User: The target is the Halobacterial output domain-containing protein from Natrinema salaciae.

Target sequence: MGGGSMTDRNSSTAYDLLCDISDRERCDIVDLPPLYRTLDPDALDSLTESDGVRIDFSYLGYDVTVDSDEIRIEPSQPH

Starting binder sequence: PPNNFPLPPPPPPPPPKPGKTMYIHLDLKNGKISKRNIENIGKLAEKYRVILLPSSASPAMRRVVKRIRKAMKKYIPDEEIKVLPPQ

The predicted pose of the binder on its target:
């Protein structure tokens, strides 16, 4: 708690992803399907610890890209 | 004009969003990946169609891919493991 380990990302990459998507969908996280149906959150967090691993997958019509530096979320096919 | 001519051919159906496919790009500039990550990738193969996309065919990358395939083989048959060549 100390101020160091906050987050970041410490809070979980999976949680950060869900927060971003719920904001885009204009709903609460509890309204989203469990991420387990797409991706194990613990594995997502672990994989993003390594530089040079980037994961691309789809969740709720978004193309999600995650690596050690960022989470990118783009609509797969807006129209 | 409304006639028997079919509607313009639809674009090819988009691939259904592969809700279970996961592309894992490996661009390991220092050539290293933790054992925990290797095991986690293998475990993902149980639930997801994992496609490995190494950025190179270097000997170091081939060794990493071999380690990942070994972990994936705990959960799926070897012939279902997909690794796309870098090109």

Reply: All structures here are computed, so every effect on binding is a prediction rather than a measurement.

User: In the first round, evaluate the effect of Y23→F/I33→V/R36→S on the binder's affinity for the target.

Reply: Predicted affinity decreases, so the starting design remains the reference. Binder F23 keeps the backbone hydrogen bond to target D56, and V33 sits closer against target V53. However, helix residue R36 hydrogen-bonds to target S46, and the much shorter serine makes no lasting contact. The pose also shifts, and binder L28 leaves target G52. The lost reach at 36 may matter, but the changes cannot be judged separately.

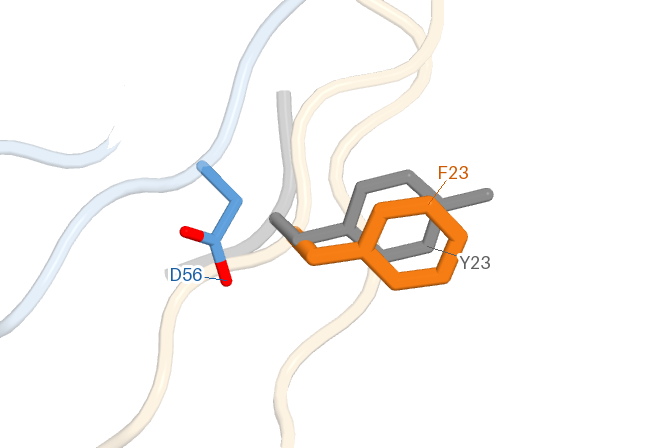
Y23→F beside target D56, with the old side chain gray, the new one orange and target residues blue. The close-ups each come from a single predicted structure, whose polar contacts are dashed; the text counts only contacts that most of the models share.

User: Does the G19→R/L26→T/L28→S variant bind more tightly than the reference?

Reply: No, it is predicted to bind less tightly. Binder position 19 stays clear of the target, while strand position 26 loses its faint contact with target V53. Loop residue L28 rests against target G52, which serine only grazes. Glycine has no side chain, so a bulky nonpolar partner probably covers it better.

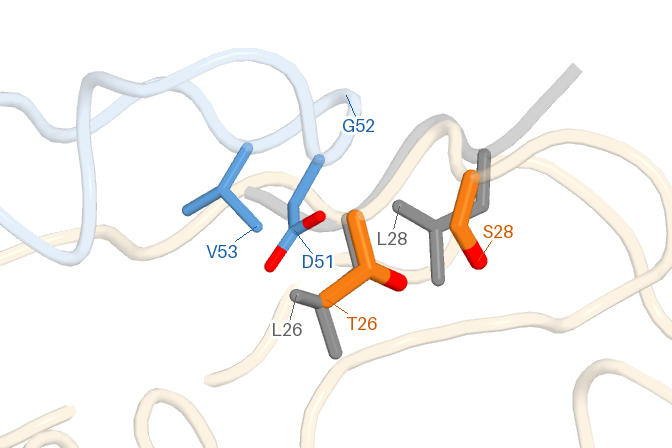
L28→S and L26→T with target D51, G52 and V53.

User: State how G19→Y/M22→S alters the interaction.

Reply: The modelled interaction is diminished. Binder Y19 gains contact with target R37, but S22 is too short to fill the place of M22, which extends from the strand to target L39 and I55. Binder N37 also loses hydrogen bonds to target S46 and L47. The new loop contact apparently fails to offset these losses.

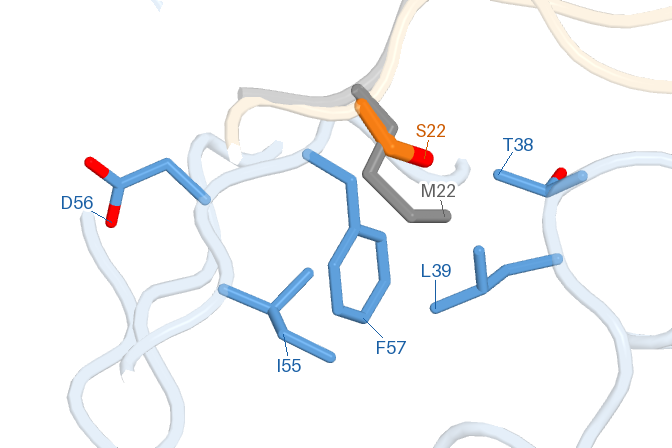
M22→S with target T38, L39, I55, D56 and F57.

User: Is G19→D/N40→L/Y48→R an upgrade over the reference?

Reply: Yes, it's a predicted upgrade, and it becomes the reference. On the binder helix, N40→L trades a hydrogen bond to target S46 for nonpolar contact that spans target L47 as well as A43, a plausible fit for those hydrophobic residues. Binder Y48 lies along target Y36 to L39, whereas R48 holds only T38, through contact and a bond to its backbone. D19 brushes target S58, and binder K43 gains a salt bridge to target D40. The variant wins despite losing hydrogen bonds, though no single change can take the credit.

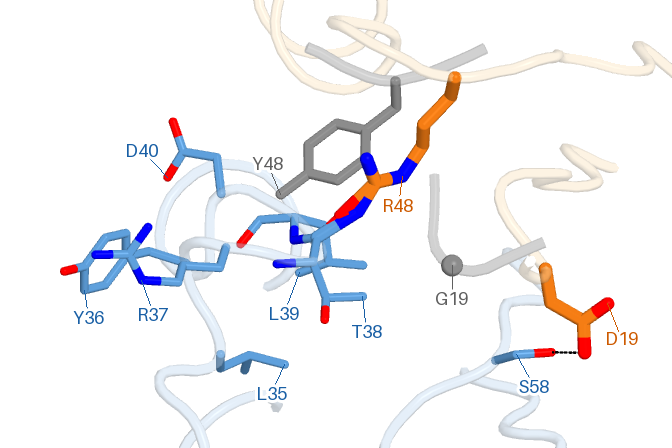
Y48→R and G19→D with target L35 through D40 and S58.

User: Evaluate the effect of D19→G/Y23→L/K47→G on affinity.

Reply: Computed affinity decreases. Binder L23 keeps the backbone bond to target D56 but loses the tyrosine's packing there. Position 19 still skims target S58, and 47 has no stable contact either way. Elsewhere, binder K43 loses its salt bridge, and M22 moves from target L39 toward F57. Glycine just past the helix may loosen this region, but that is an inference.

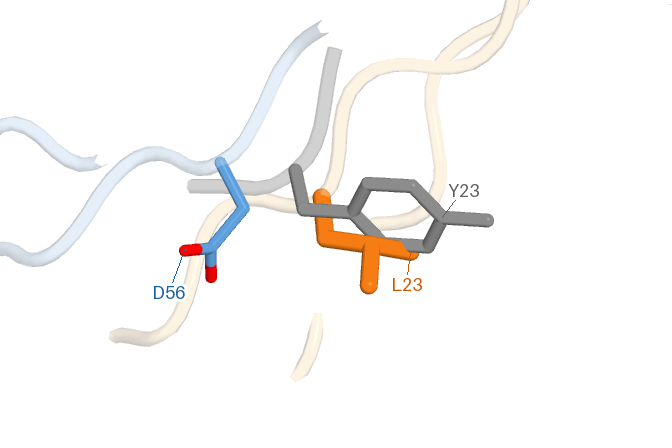
Y23→L beside target D56.

User: Does I24→T/I41→Q/R48→L bind more tightly than the reference?

Reply: No, far less tightly in the prediction, which yields no reliable arrangement of the complex. In the reference, binder I41 leans on target L47, I24 lies near target V53 and R54, and R48 bonds to the backbone of target T38. The variant makes both isoleucines polar and removes the arginine's hydrogen-bonding group, and any of these could be costly.

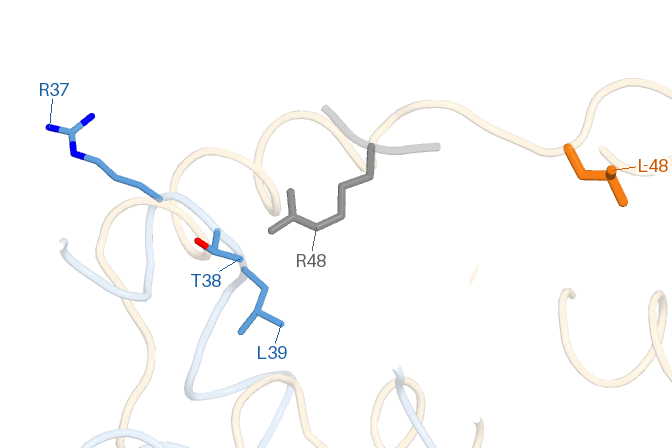
R48→L laid onto the reference pose, with target R37, T38 and L39.

User: State how I24→V/L44→Y alters the interaction.

Reply: The predicted interaction is greatly diminished. Binder L44, on the helix, nestles against target L39, D40 and I55. Tyrosine keeps L39 but otherwise meets target A43 and L47, while V24 picks up I55. Binder L28 and R48 lose their respective holds on target G52 and the T38 backbone. The ring may be too bulky for this spot, disturbing both ends of the interface.

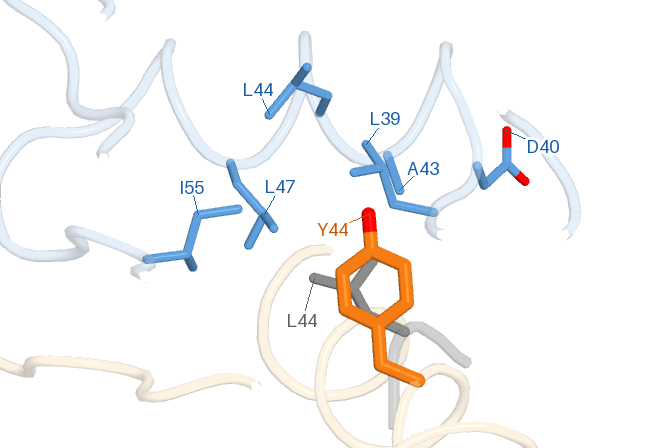
L44→Y with target L39, D40, A43, L44, L47 and I55.

User: Is Y23→H/L28→S/L44→N an upgrade?

Reply: No, it's a large predicted downgrade, with no dependable placement of the binder. Its Y23, L28 and L44 normally cover target D56, G52 and the L39/I55 patch, respectively. Asparagine is close to leucine in size, but its amide probably finds few hydrogen-bond partners in that greasy patch.

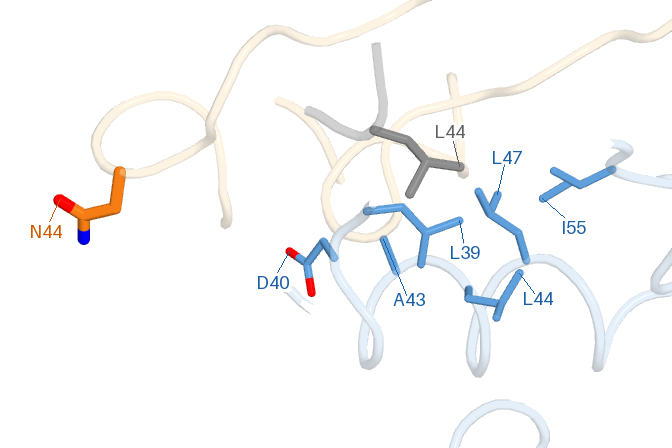
L44→N laid onto the reference pose, with target L39, D40, A43, L44, L47 and I55.

User: Evaluate the effect of T21→V/M22→Q/I41→V on affinity.

Reply: Predicted affinity decreases sharply. Binder position 21 remains at the fringe of target D56 and F57, and V41 still reaches target L47. The clearest difference is that Q22 lies against target F57, abandoning methionine's partners L39 and I55. Together with the earlier serine, this suggests that 22 needs both length and nonpolar character, although the smaller valine at 41 may contribute.

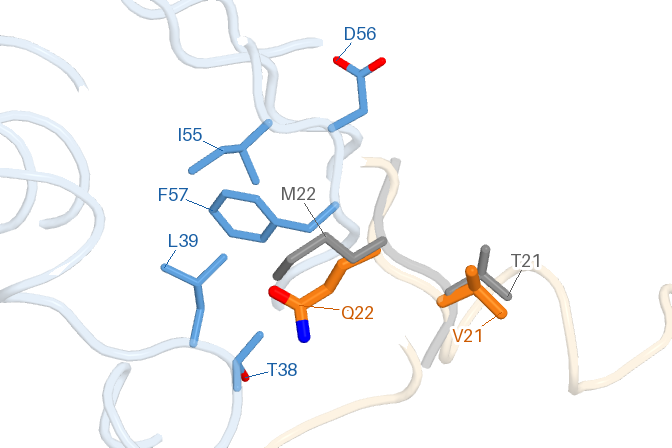
M22→Q and T21→V with target T38, L39, I55, D56 and F57.

User: Does D19→H/D27→L/L44→Y bind more tightly than the reference?

Reply: No, it is expected to bind much less tightly, and its position on the target is uncertain. Binder D19 is peripheral, and D27 bonds to target G52 through its backbone, which leucine could also do in principle. Tyrosine again replaces the leucine facing target L39 and I55, making it a suspect shared by two large losses.

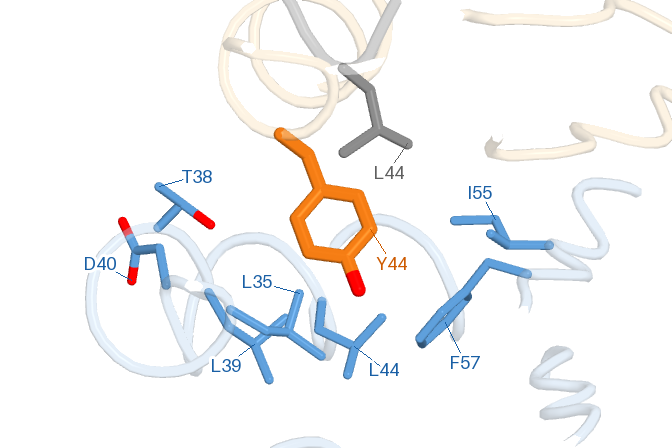
L44→Y with target L35, T38, L39, D40, L44, I55 and F57.

User: State how H25→E/N37→A alters the interaction.

Reply: The computed interaction is diminished. Binder E25 keeps its backbone bond and packing with target R54 and adds a salt bridge to it, but gives up histidine's hydrogen bond to target D56. A37 still touches target L47. The pose shifts, and binder K43 loses its bridge to target D40. Histidine may suit a site flanked by opposite charges better than glutamate, which attracts one and repels the other.

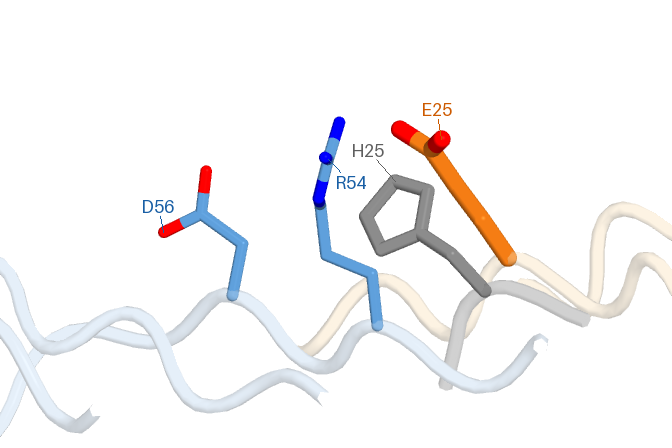
H25→E with target R54 and D56.

User: Is L26→E/L28→A an upgrade?

Reply: No, it's a severe downgrade in the prediction, and no convincing complex emerges. Binder L26 lies lightly by target G52 and V53, and L28 covers G52. Shrinking that cover while adding a negative charge near target D51 could destabilize this end of the paired strands.

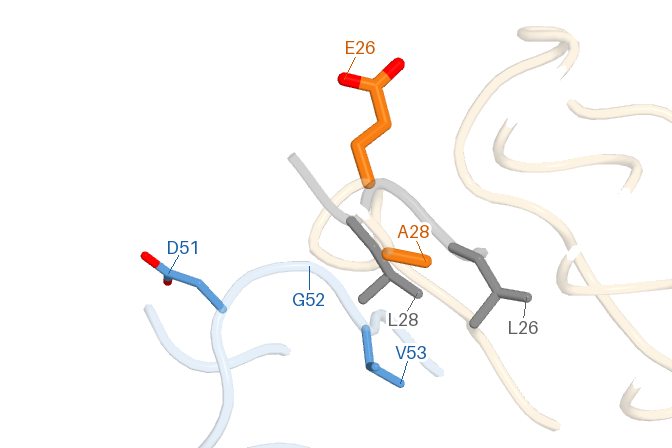
L28→A and L26→E laid onto the reference pose, with target D51, G52 and V53.

User: Evaluate the effect of Y23→E/L28→S/K43→H on affinity.

Reply: Modelled affinity decreases. Binder E23 preserves the backbone bond but puts a negative charge beside target D56. S28 again hardly reaches target G52, and H43, shorter than lysine and mostly uncharged, loses the salt bridge to target D40. Each change offers a plausible reason for the decline.

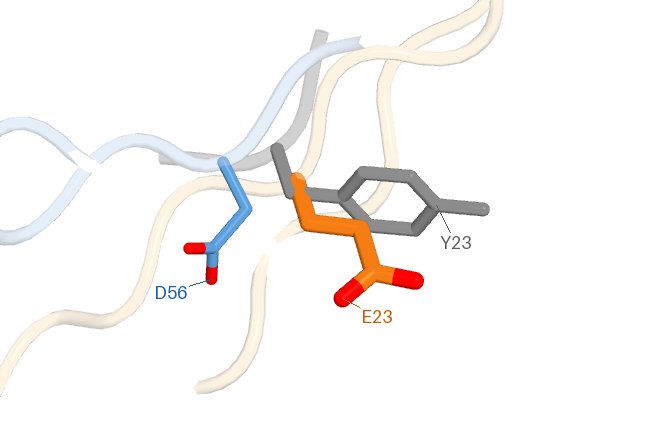
Y23→E beside target D56.

User: Does R36→H/L40→E/L44→V bind more tightly than the reference?

Reply: No, less tightly, according to the prediction. Binder H36 loses the hydrogen bond to target S46. E40 gives up leucine's snug fit with target A43 and L47, and V44 withdraws from target L39, D40 and I55, just grazing A43. The binder helix seems to need side chains that reach across, with nonpolar ones at 40 and 44.

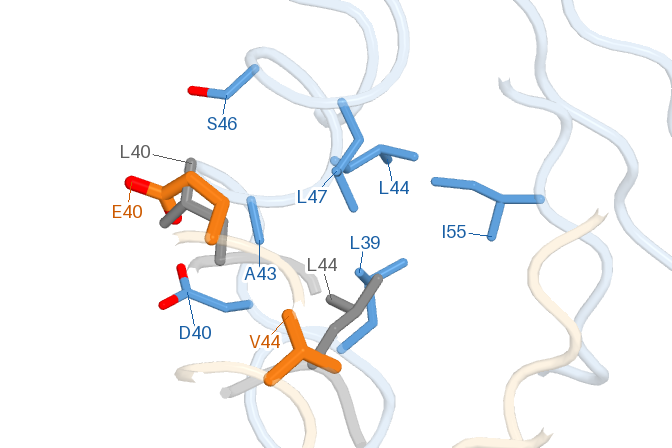
L40→E and L44→V with target L39, D40, A43, L44, S46, L47 and I55.

User: State how L40→S/I41→P/R48→E alters the interaction.

Reply: The predicted interaction is heavily diminished, leaving no trustworthy pose. Binder L40 and I41 both meet target L47 in the reference. Serine removes nonpolar bulk, and proline is likely to disrupt the helix. Glutamate at 48 also cannot donate a hydrogen bond to the target T38 backbone as arginine can.

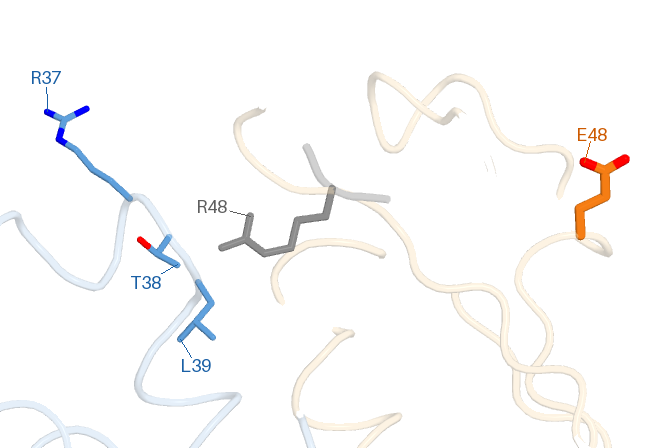
R48→E laid onto the reference pose, with target R37, T38 and L39.

User: Is I24→L/L44→K an upgrade?

Reply: No, it's a major predicted downgrade, and the binder finds no well-defined seat. The change at binder 24, near target V53 and R54, is chemically mild. Lysine at 44 might seem a match for target D40, but it also brings charge to target L39 and I55, where burying it is probably expensive.

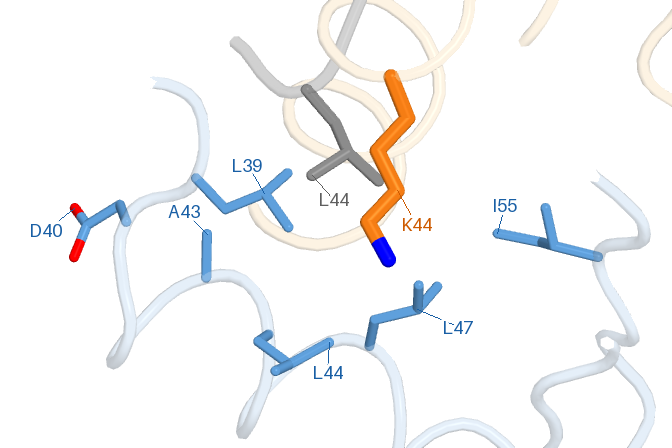
L44→K with target L39, D40, A43, L44, L47 and I55.

User: Evaluate the effect of D27→T/L44→K on affinity.

Reply: Predicted affinity decreases steeply, again without a credible pose. Binder D27 holds target G52 through backbone atoms that threonine also has. A second large loss with K44, alongside a different change, strengthens the inference that the L39/I55 patch on the target disfavors charge.

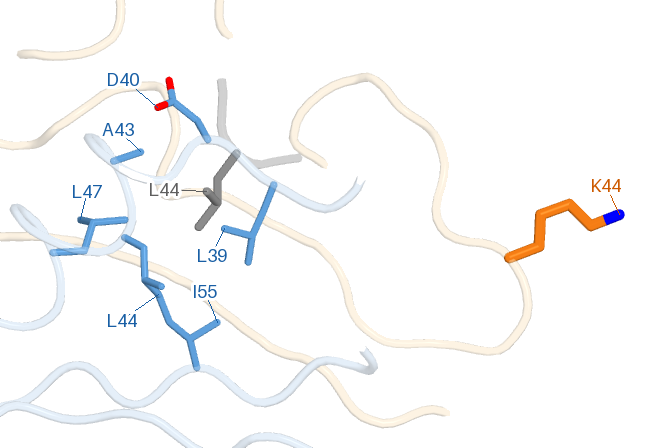
L44→K laid onto the reference pose, with target L39, D40, A43, L44, L47 and I55.

User: Does P6→A/Y23→L/K43→R bind more tightly than the reference?

Reply: Yes, it is predicted to bind more tightly and becomes the reference. Binder position 6 makes no steady contact. L23 keeps both the backbone bond and the packing with target D56, and R43 retains the salt bridge to target D40. Arginine's broad charged group may hold the aspartate better, but the unchanged contacts do not establish why the variant wins. L23 also appears in an earlier losing round, so its companions evidently matter.

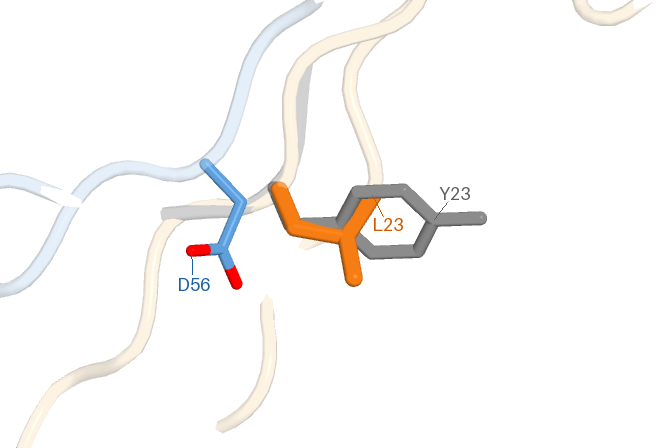
Y23→L beside target D56.

User: State how P12→A/G31→D alters the interaction.

Reply: The modelled interaction is enhanced, making this the reference. Both binder positions lie in loops and make no lasting contact with the target before or after. The only difference is that binder L44 loses contact with target D40, so the contacts do not explain the gain.

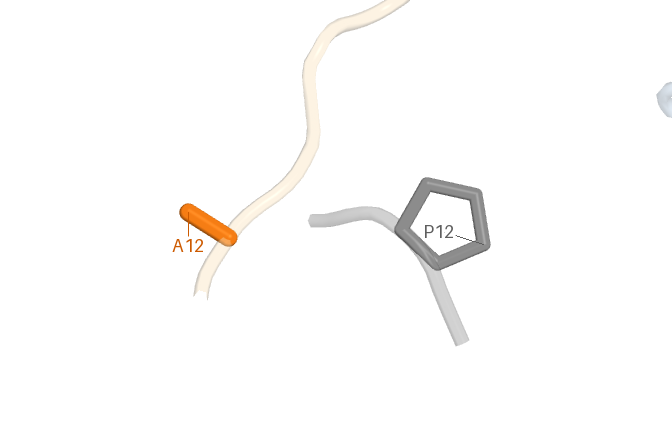
P12→A with the old binder laid onto the new pose, and no target residue near enough to draw.

User: Which design is best overall, and what does this target want from a binder?

Reply: The best carries P6→A/P12→A/G19→D/Y23→L/G31→D/N40→L/K43→R/Y48→R. It is predicted to bind far better than the start, with a confidently modelled interface.

Final sequence: PPNNFALPPPPAPPPPKPDKTMLIHLDLKNDKISKRNIELIGRLAEKRRVILLPSSASPAMRRVVKRIRKAMKKYIPDEEIKVLPPQ

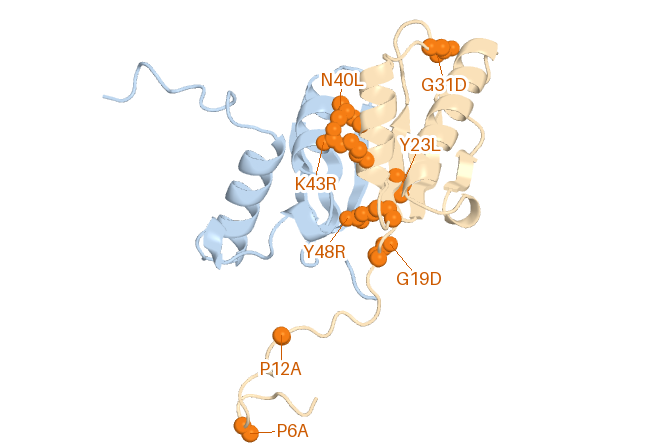
The final complex, with the target pale blue, the binder pale orange and side chains that differ from the start as orange spheres.

The predictions favor a binder that pairs a strand with the target's strand and lays a helix over the neighboring hydrophobic surface. Binder 23, 25 and 27 make backbone bonds to target D56, R54 and G52. Leucine or tyrosine serves at 23, and histidine at 25 bonds to both R54 and D56.

The favored nonpolar residues are binder M22 against target L39 and I55, L28 over G52, L40 across A43, S46 and L47, and I41 against L47. Binder L44, facing target L39, A43, L44 and I55, looks especially demanding: every variant with an aromatic, smaller, polar or charged replacement fares worse.

Around this core, the predictions favor polar side chains with enough reach: binder R36 to target S46, N37 to S50, R43 to D40 and R48 to the T38 backbone. They disfavor acids beside target D56, small or polar replacements for the nonpolar residues, proline in the helix, and losing the isoleucines at binder 24 and 41. Since every round combines changes, these preferences are inferences rather than isolated effects.